# A minibinder against a cyclophilin-like domain

The target was a cyclophilin-like domain-containing protein from Negativicutes, and the sequence used may represent just one of its domains. Its site was a surface of strands and adjoining loops that mixed aromatic and charged side chains. The binder was a helical miniprotein of 69 residues. All structures and outcomes here are a model's predictions, plausible but never checked by measurement.

Target sequence: MTEKERKIKITAGKHVLVAKLQENEAVRALWNKLPQTYSMQNLYEREMCFRMGKGSLPAKEAKYTGYKIGDISYWPPRGSLVILYAQNGEIFEQQPIGHIADDVTFFKNLGDTKIKFERVEE

Starting binder: RRLTQHEAESQMTPDDAAGVRAATKEFARSQGQDPTDAVVFDKKFHQVVDAYQRSGGNAEAARQDVLSQ

The two are predicted to dock like this:
Amino acid sequence: MTEKERKIKITAGKHVLVAKLQENEAVRALWNKLPQTYSMQNLYEREMCFRMGKGSLPAKEAKYTGYKIGDISYWPPRGSLVILYAQNGEIFEQQPIGHIADDVTFFKNLGDTKIKFERVEE
Amino acid sequence: RRLTQHEAESQMTPDDAAGVRAATKEFARSQGQDPTDAVVFDKKFHQVVDAYQRSGGNAEAARQDVLSQ
Repeated sequence: MTEKERKIKITAGKHVLVAKLQENEAVRALWNKLPQTYSMQNLYEREMCFRMGKGSLPAKEAKYTGYKIGDISYWPPRGSLVILYAQNGEIFEQQPIGHIADDVTFFKNLGDTKIKFERVEE
Repeated sequence: RRLTQHEAESQMTPDDAAGVRAATKEFARSQGQDPTDAVVFDKKFHQVVDAYQRSGGNAEAARQDVLSQ
């Protein structure tokens, strides 16, 4: 049996997005917690951020790398789940989670927002 | 190795982080550069963080320092 691609639906106000998740231990741990609504901070003009807390997800694949707009990552030092909506050249420690192919630049104009994450069951 | 933007900003108050980002953009513009260019922003950001650390964590002092260059 080949693995089935995990997808999530992300709802921020009237915006509904779909993300494709990676295949790793962190994603499986996050998947098992869903559905969740997180109060996410709009930080640094680049990310929606929820600090789950250090150690909240496994981070064995974490590495220092750049990112693409639409990436969803986990930042281990503060256990932050982040949606990266603007590029500013940073290379930082990221445990890969997934990617949103839809346009995410609308986040720039949102304040702190409750964001719902739920499985797309197939 | 040098602090990432995430690492540096996580050590600041929200107001200081906002000040450092604003100073980064202003510094880039003062040098005739585009602050929306990711490579420019990252390079200038690190220079402002260096000034911030030299000042003992004072965002306005860091702004004045880089703008005097």

At the outset, the binder's helix 1 lay against target Y44, Y64, W75 and F92, with polar contacts to R46, E47 and E90. Helix 2 reached the target's Y44–E45 loop, and helix 3 met its loop around N88. Each trial added mutations to the running best, initially this starting design.

## Helix 1 and the surface around Y44

Given H6Q+F41M in trial 1, the variant was expected to surpass the starting design in binding the target. In helix 1, H6 had hydrogen-bonded to target R46, E47 and E90 and rested against W75 and F92, whereas Q6 simply lay against Y44 and W75. In helix 3, F41 had touched target N88, while M41 touched E45.

The whole binder shifted. Its Q5 gave up hydrogen bonds to target N88 and settled against Y44, its E9 gained a hydrogen bond to Y44, and its R21 reached L43. The new seating may have mattered more than either side chain, and neither mutation could be credited alone. Both were carried forward.

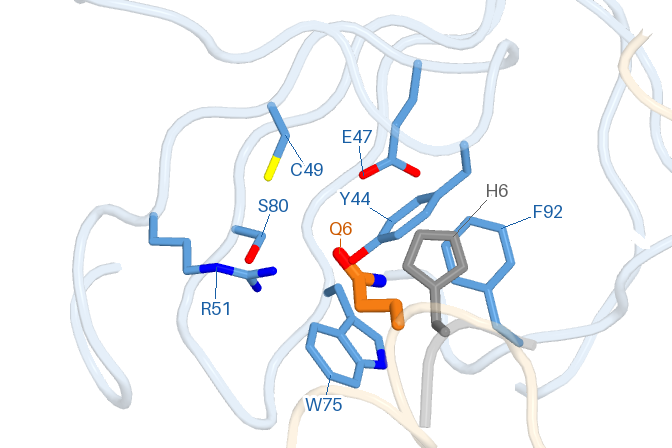
H6Q near target Y44, E47, W75 and F92, with the old side chain in gray, the new one in orange and target residues in blue. These views use one predicted model apiece and draw its polar contacts as dashes; some don't hold up in repeat predictions, and the text doesn't count them.

Versus the running best, Q5M in trial 2 was predicted to bind better. The methionine kept the glutamine's contact with target Y44 and its backbone hydrogen bond to E90, and also lay against R46. A flexible, nonpolar chain probably suited the tyrosine ring and the arginine's hydrocarbon stem better than an amide did. Elsewhere, binder Q6 gained a hydrogen bond to target E47, and binder D42 and F45 met N88 and Y44, respectively. Q5M was kept.

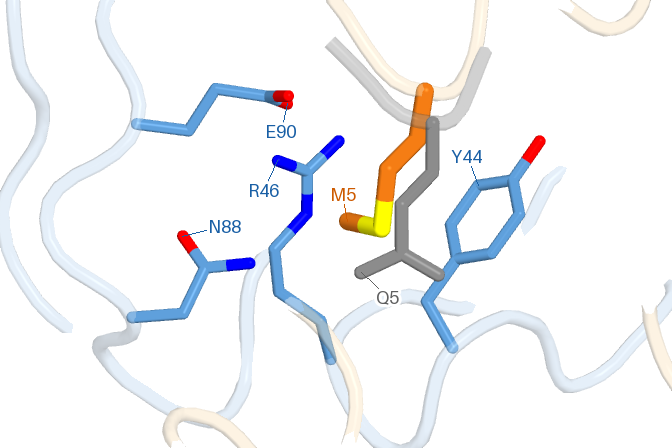
Q5M among target Y44, R46, N88 and E90.

## The polar contacts with Y64, R51 and E45

In trial 3, the R1L+E7K variant was predicted to engage the target far less strongly than the running best did. Binder R1, in the N-terminal loop, had leaned on target Y64, and E7 in helix 1 had hydrogen-bonded to the same tyrosine. The variant could not be placed reliably, so its contacts were unknown. Lysine cannot accept a hydrogen bond from a tyrosine hydroxyl as glutamate can, which offered one explanation, though R1L may have contributed. Both were dropped.

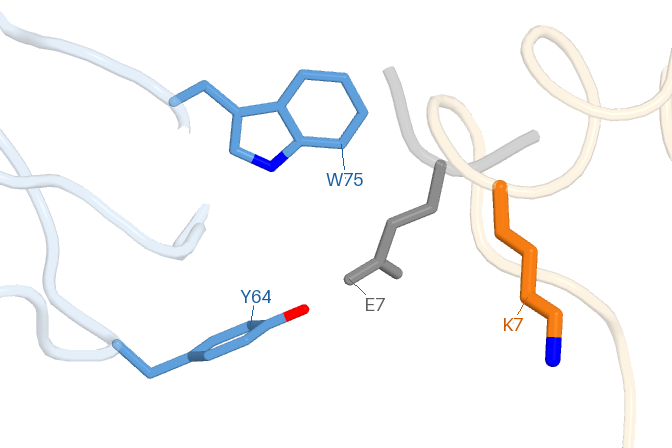
E7K near target Y64 and W75, with the variant laid onto the earlier design's pose.

The predicted grip of the Q6H+E9V+Q11L variant, in trial 4, was far looser than before. All three positions lay in helix 1. Binder Q6 had hydrogen-bonded to target E47 and touched W75 and F92, while Q11 had no lasting contact. Binder E9 had rested on and hydrogen-bonded to target Y44, and formed a salt bridge with R51. No dependable pose emerged. Valine could supply neither of E9's polar interactions and is a poor helix former, making it a suspect, but it was not tested alone. The set was discarded.

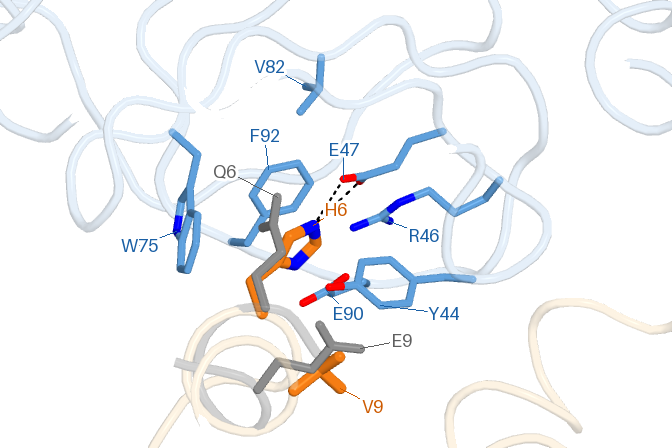
Q6H+E9V with target Y44, R46, E47, W75 and F92.

Modelled binding, given E7F+M41R in trial 5, dropped steeply. Binder E7 had held the hydrogen bond to target Y64, and M41 had lain against E45. Arginine beside that glutamate might look attractive on paper, but the model found no convincing placement for the variant. As in trial 3, the carboxylate at position 7 was gone, which suggested that it mattered, although both trials carried a second mutation. Neither change was kept.

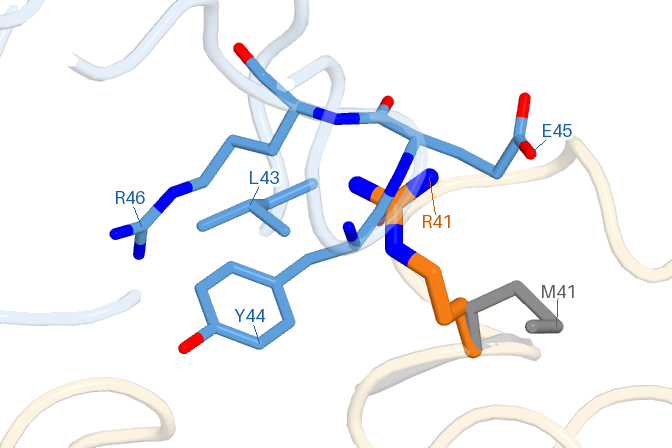
M41R near target L43, Y44, E45 and R46, with the variant laid onto the earlier design's pose.

## Along helix 1, from W75 to R46

With the running best as the baseline, S10F in trial 6 left predicted affinity about where it was. Binder S10 had made a backbone hydrogen bond to target R78, whereas the phenylalanine lay against W75, P77 and R78. The site had room for a ring, but the added packing apparently only made up for what was lost. Serine stayed.

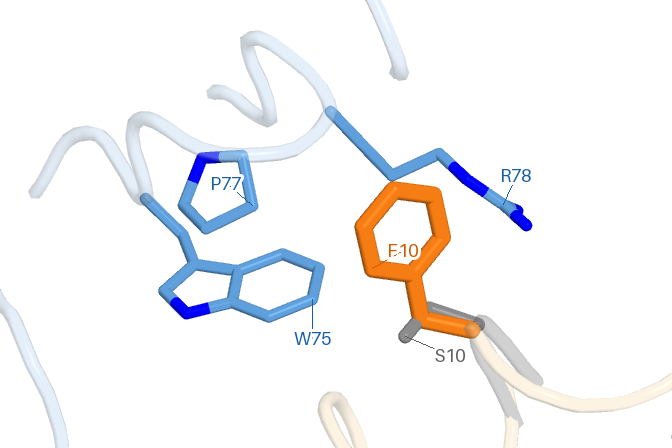
S10F beside target W75, P77 and R78.

Given M5F in trial 7, the variant was expected to fall far short of the running best. The phenylalanine touched target Y44 and R46 and kept the backbone hydrogen bond to E90, just as methionine had, so the contacts did not explain the loss. Perhaps a rigid ring fitted poorly where a slender chain could adapt. M5 remained.

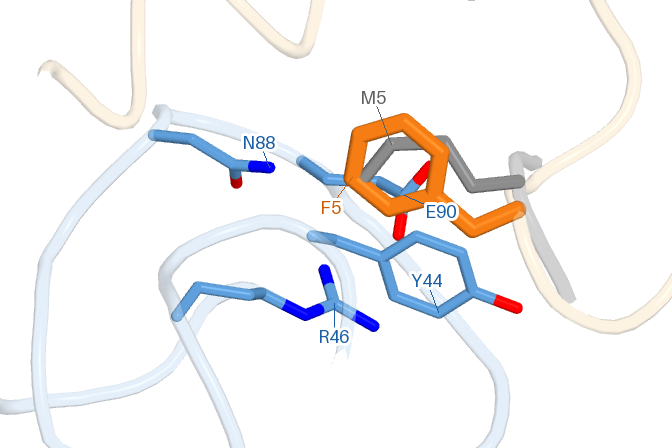
M5F among target Y44, R46, N88 and E90.

## Helix 3 and the loops at N88 and E45

Versus the running best, D42L in trial 8 was computed to bind better. In helix 3, D42 had touched target N88 while holding its negative charge close to that of E90. Leucine lay against both residues, and binder M5 gained contact with E90 as well. The likely benefit was relief of charge repulsion, together with a nonpolar surface for the loop to rest on. D42L joined the running best.

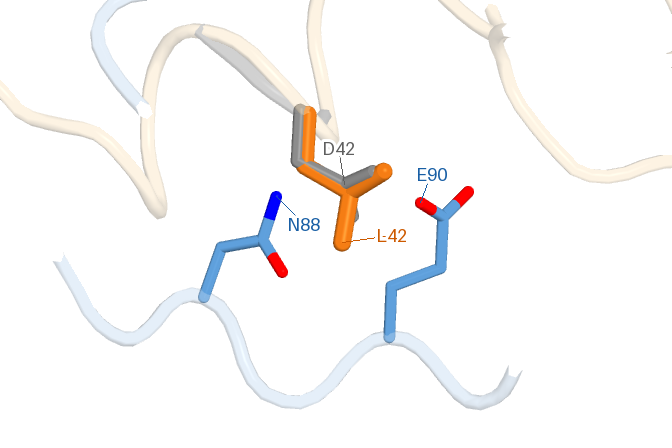
D42L beside target N88 and E90.

In trial 9, the P35E variant was predicted to engage the target about as strongly as the running best did. This binder loop position only grazed target E45, whether as proline or glutamate, and was probably too peripheral for the new charge to matter. The salt bridge from binder E9 to target R51, which came and went between models, reappeared without evident benefit. P35 was retained.

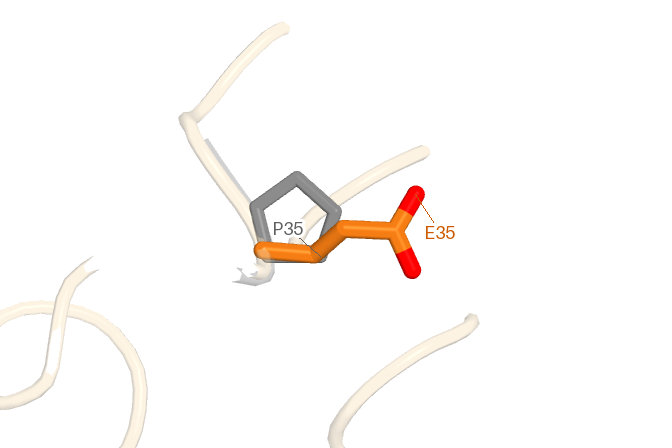
P35E, with no target residue close enough to be drawn.

## Packing against Y44, W75 and E90

The modelled grip of the M5K+S10P variant, in trial 10, was much looser than before. Binder M5 had nestled against target Y44 and E90, and M5 and S10 had made backbone hydrogen bonds to E90 and R78, respectively. The variant had no trustworthy pose. Lysine would put a charge into a closely packed spot near target R46, and proline could distort helix 1, so either might have been responsible. Both were set aside.

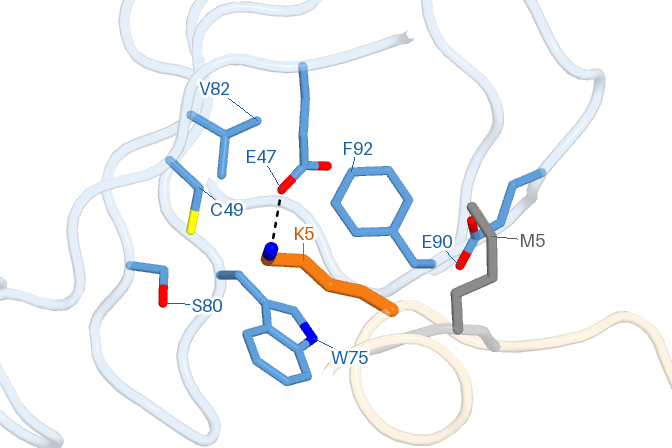
M5K with target E47, W75, V82, E90 and F92.

Predicted binding, given Q6M in trial 11, stayed roughly level. In the running best, Q6 had hydrogen-bonded to target Y44, E47 and R51 and lain against Y44 and W75. Methionine lost those hydrogen bonds but kept the packing and extended it to F92. Nonpolar contact with the aromatic rings seemed able to stand in for the polar interactions. Q6 was left in place.

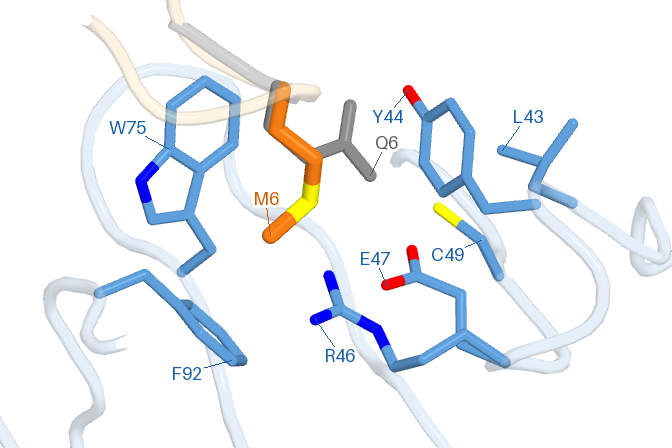
Q6M among target Y44, E47, W75 and F92.

Taking the running best as the baseline, L42M in trial 12 made little difference to expected affinity. Methionine touched target N88 and E90 as leucine had, suggesting that this spot cared more about an uncharged, nonpolar side chain than about its exact shape. L42 stayed.

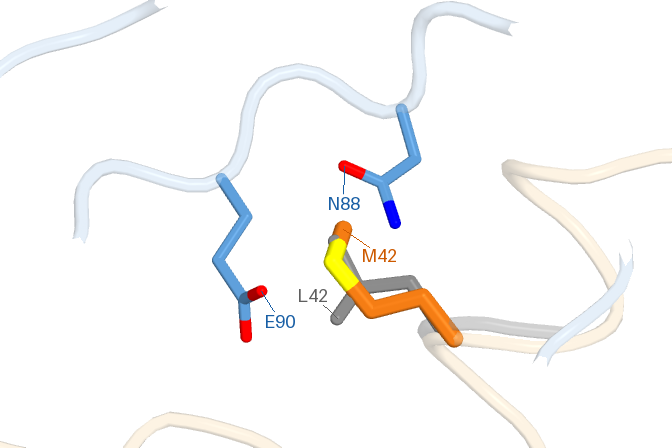
L42M against target N88 and E90.

Given Q6H+M41F+S68R in trial 13, the variant was expected to surpass the running best. Binder H6 kept the hydrogen bond to target E47, lost those to Y44 and R51, and lay against Y44, W75 and F92. Binder F41 added contact with target Y44 to the one M41 had made with E45. In helix 4, neither S68 nor R68 made lasting contact. Binder E9 regained its salt bridge with target R51, and T36 gained a backbone hydrogen bond to K108.

This restored the residues replaced in trial 1, now alongside M5 and L42, and F41 faced a different loop from the one it had started on. Ring packing around target Y44 may have helped, but no mutation was isolated. The result also made H6 a less likely culprit in trial 4. All three were carried forward.

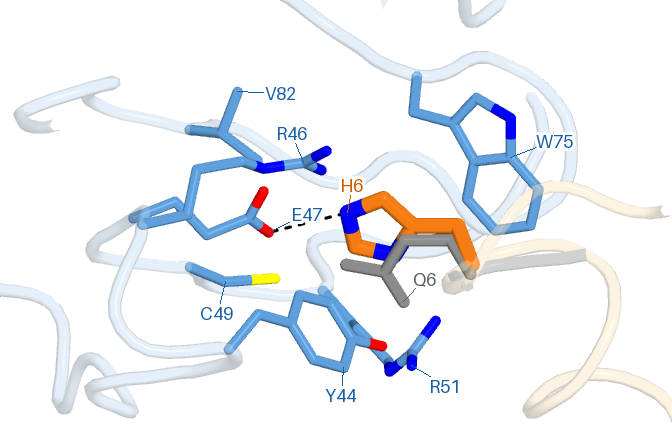
Q6H among target Y44, E47, R51 and W75.

## The rim of the site and the Y44–R51 patch

Versus the running best, S10I in trial 14 was predicted to bind about equally well. Isoleucine traded the backbone hydrogen bond to target R78 for contact with W75, and binder T36 lost its backbone hydrogen bond to K108. As with phenylalanine, extra nonpolar bulk here seemed to bring no net gain. S10 was kept.

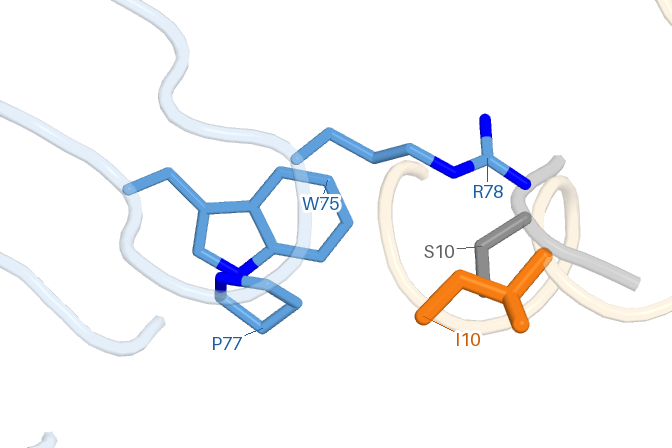
S10I beside target W75, P77 and R78.

In trial 15, the L42W variant engaged the target, by prediction, about as strongly as the running best did. Tryptophan covered target N88 and E90, as leucine had, and also reached G89. With three different nonpolar residues faring alike, the earlier gain most plausibly came from removing the aspartate. L42 remained.

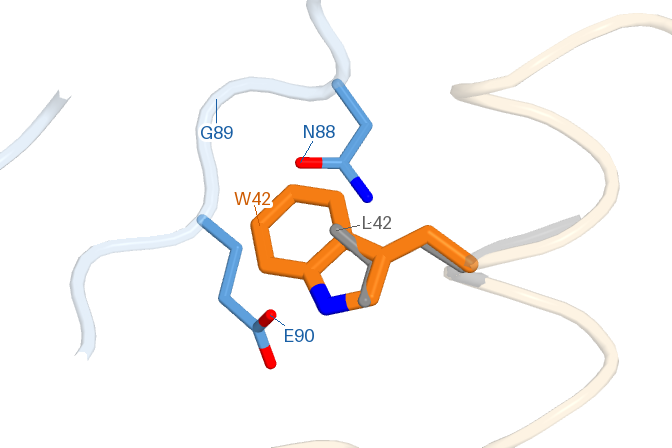
L42W against target N88, G89 and E90.

The expected grip of the E9K+A38I variant, in trial 16, was far looser than before. Binder E9 had been lying on and hydrogen-bonding to target Y44 and pairing with R51, while A38 in helix 3 only brushed the Y44–E45 and A86–N88 loops. The model could not settle on a pose. Lysine would turn attraction to R51 into repulsion, consistent with the loss that accompanied E9V, although the bulkier isoleucine might also have crowded the loops. Neither was adopted.

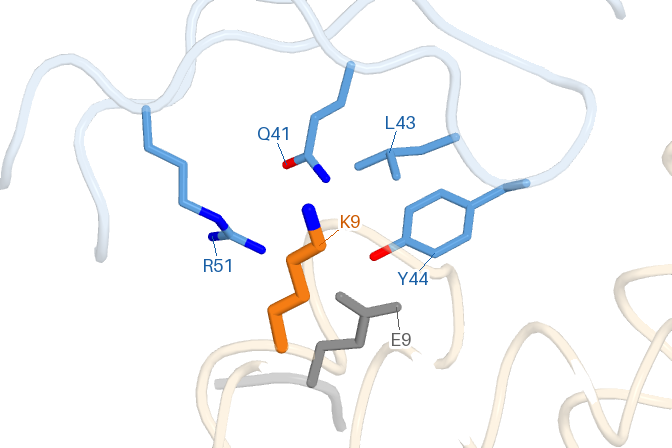
E9K near target Q41, L43, Y44 and R51, with the variant laid onto the earlier design's pose.

## What the target wants from a binder

The overall best was the design from trial 13, which differed from the start by Q5M+D42L+S68R. It had a confidently modelled interface and was predicted to bind far better than the starting design.

Best binder: RRLTMHEAESQMTPDDAAGVRAATKEFARSQGQDPTDAVVFLKKFHQVVDAYQRSGGNAEAARQDVLRQ

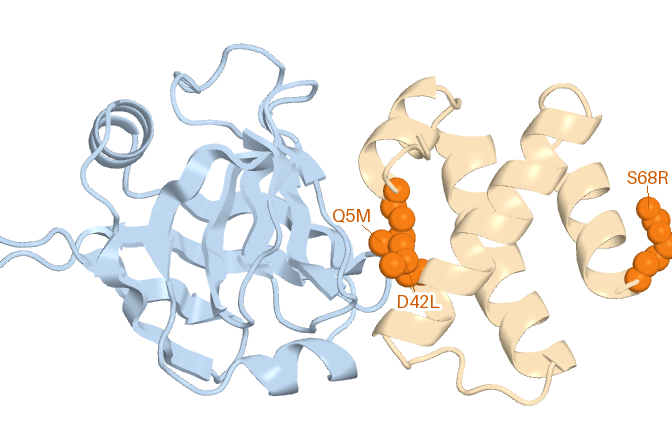
The whole final complex, with the target in pale blue, the binder in pale orange and the side chains that differ from the start as orange spheres.

The predictions favored a binder gathered around target Y44, which was contacted by binder M5, H6, E9, R21, F41 and F45. Position 5 did best with flexible, nonpolar methionine. Position 6 accepted histidine, glutamine or methionine against target Y44 and W75, with histidine and F41 together in the best design. Position 42 favored a nonpolar residue over an acid beside target E90, with little preference for size.

The predictions also favored keeping binder E7 for target Y64 and E9 for Y44 and R51. Every variant that replaced either glutamate fared far worse, though always with other mutations present. The salt bridge from binder K25 to target E45 persisted but was never tested, and R68 had no demonstrated role. Larger nonpolar residues at position 10 and glutamate at 35 offered no predicted gain. The choices to avoid were phenylalanine at 5, aspartate at 42 and, less certainly because they were tried together, lysine at 5 and proline at 10.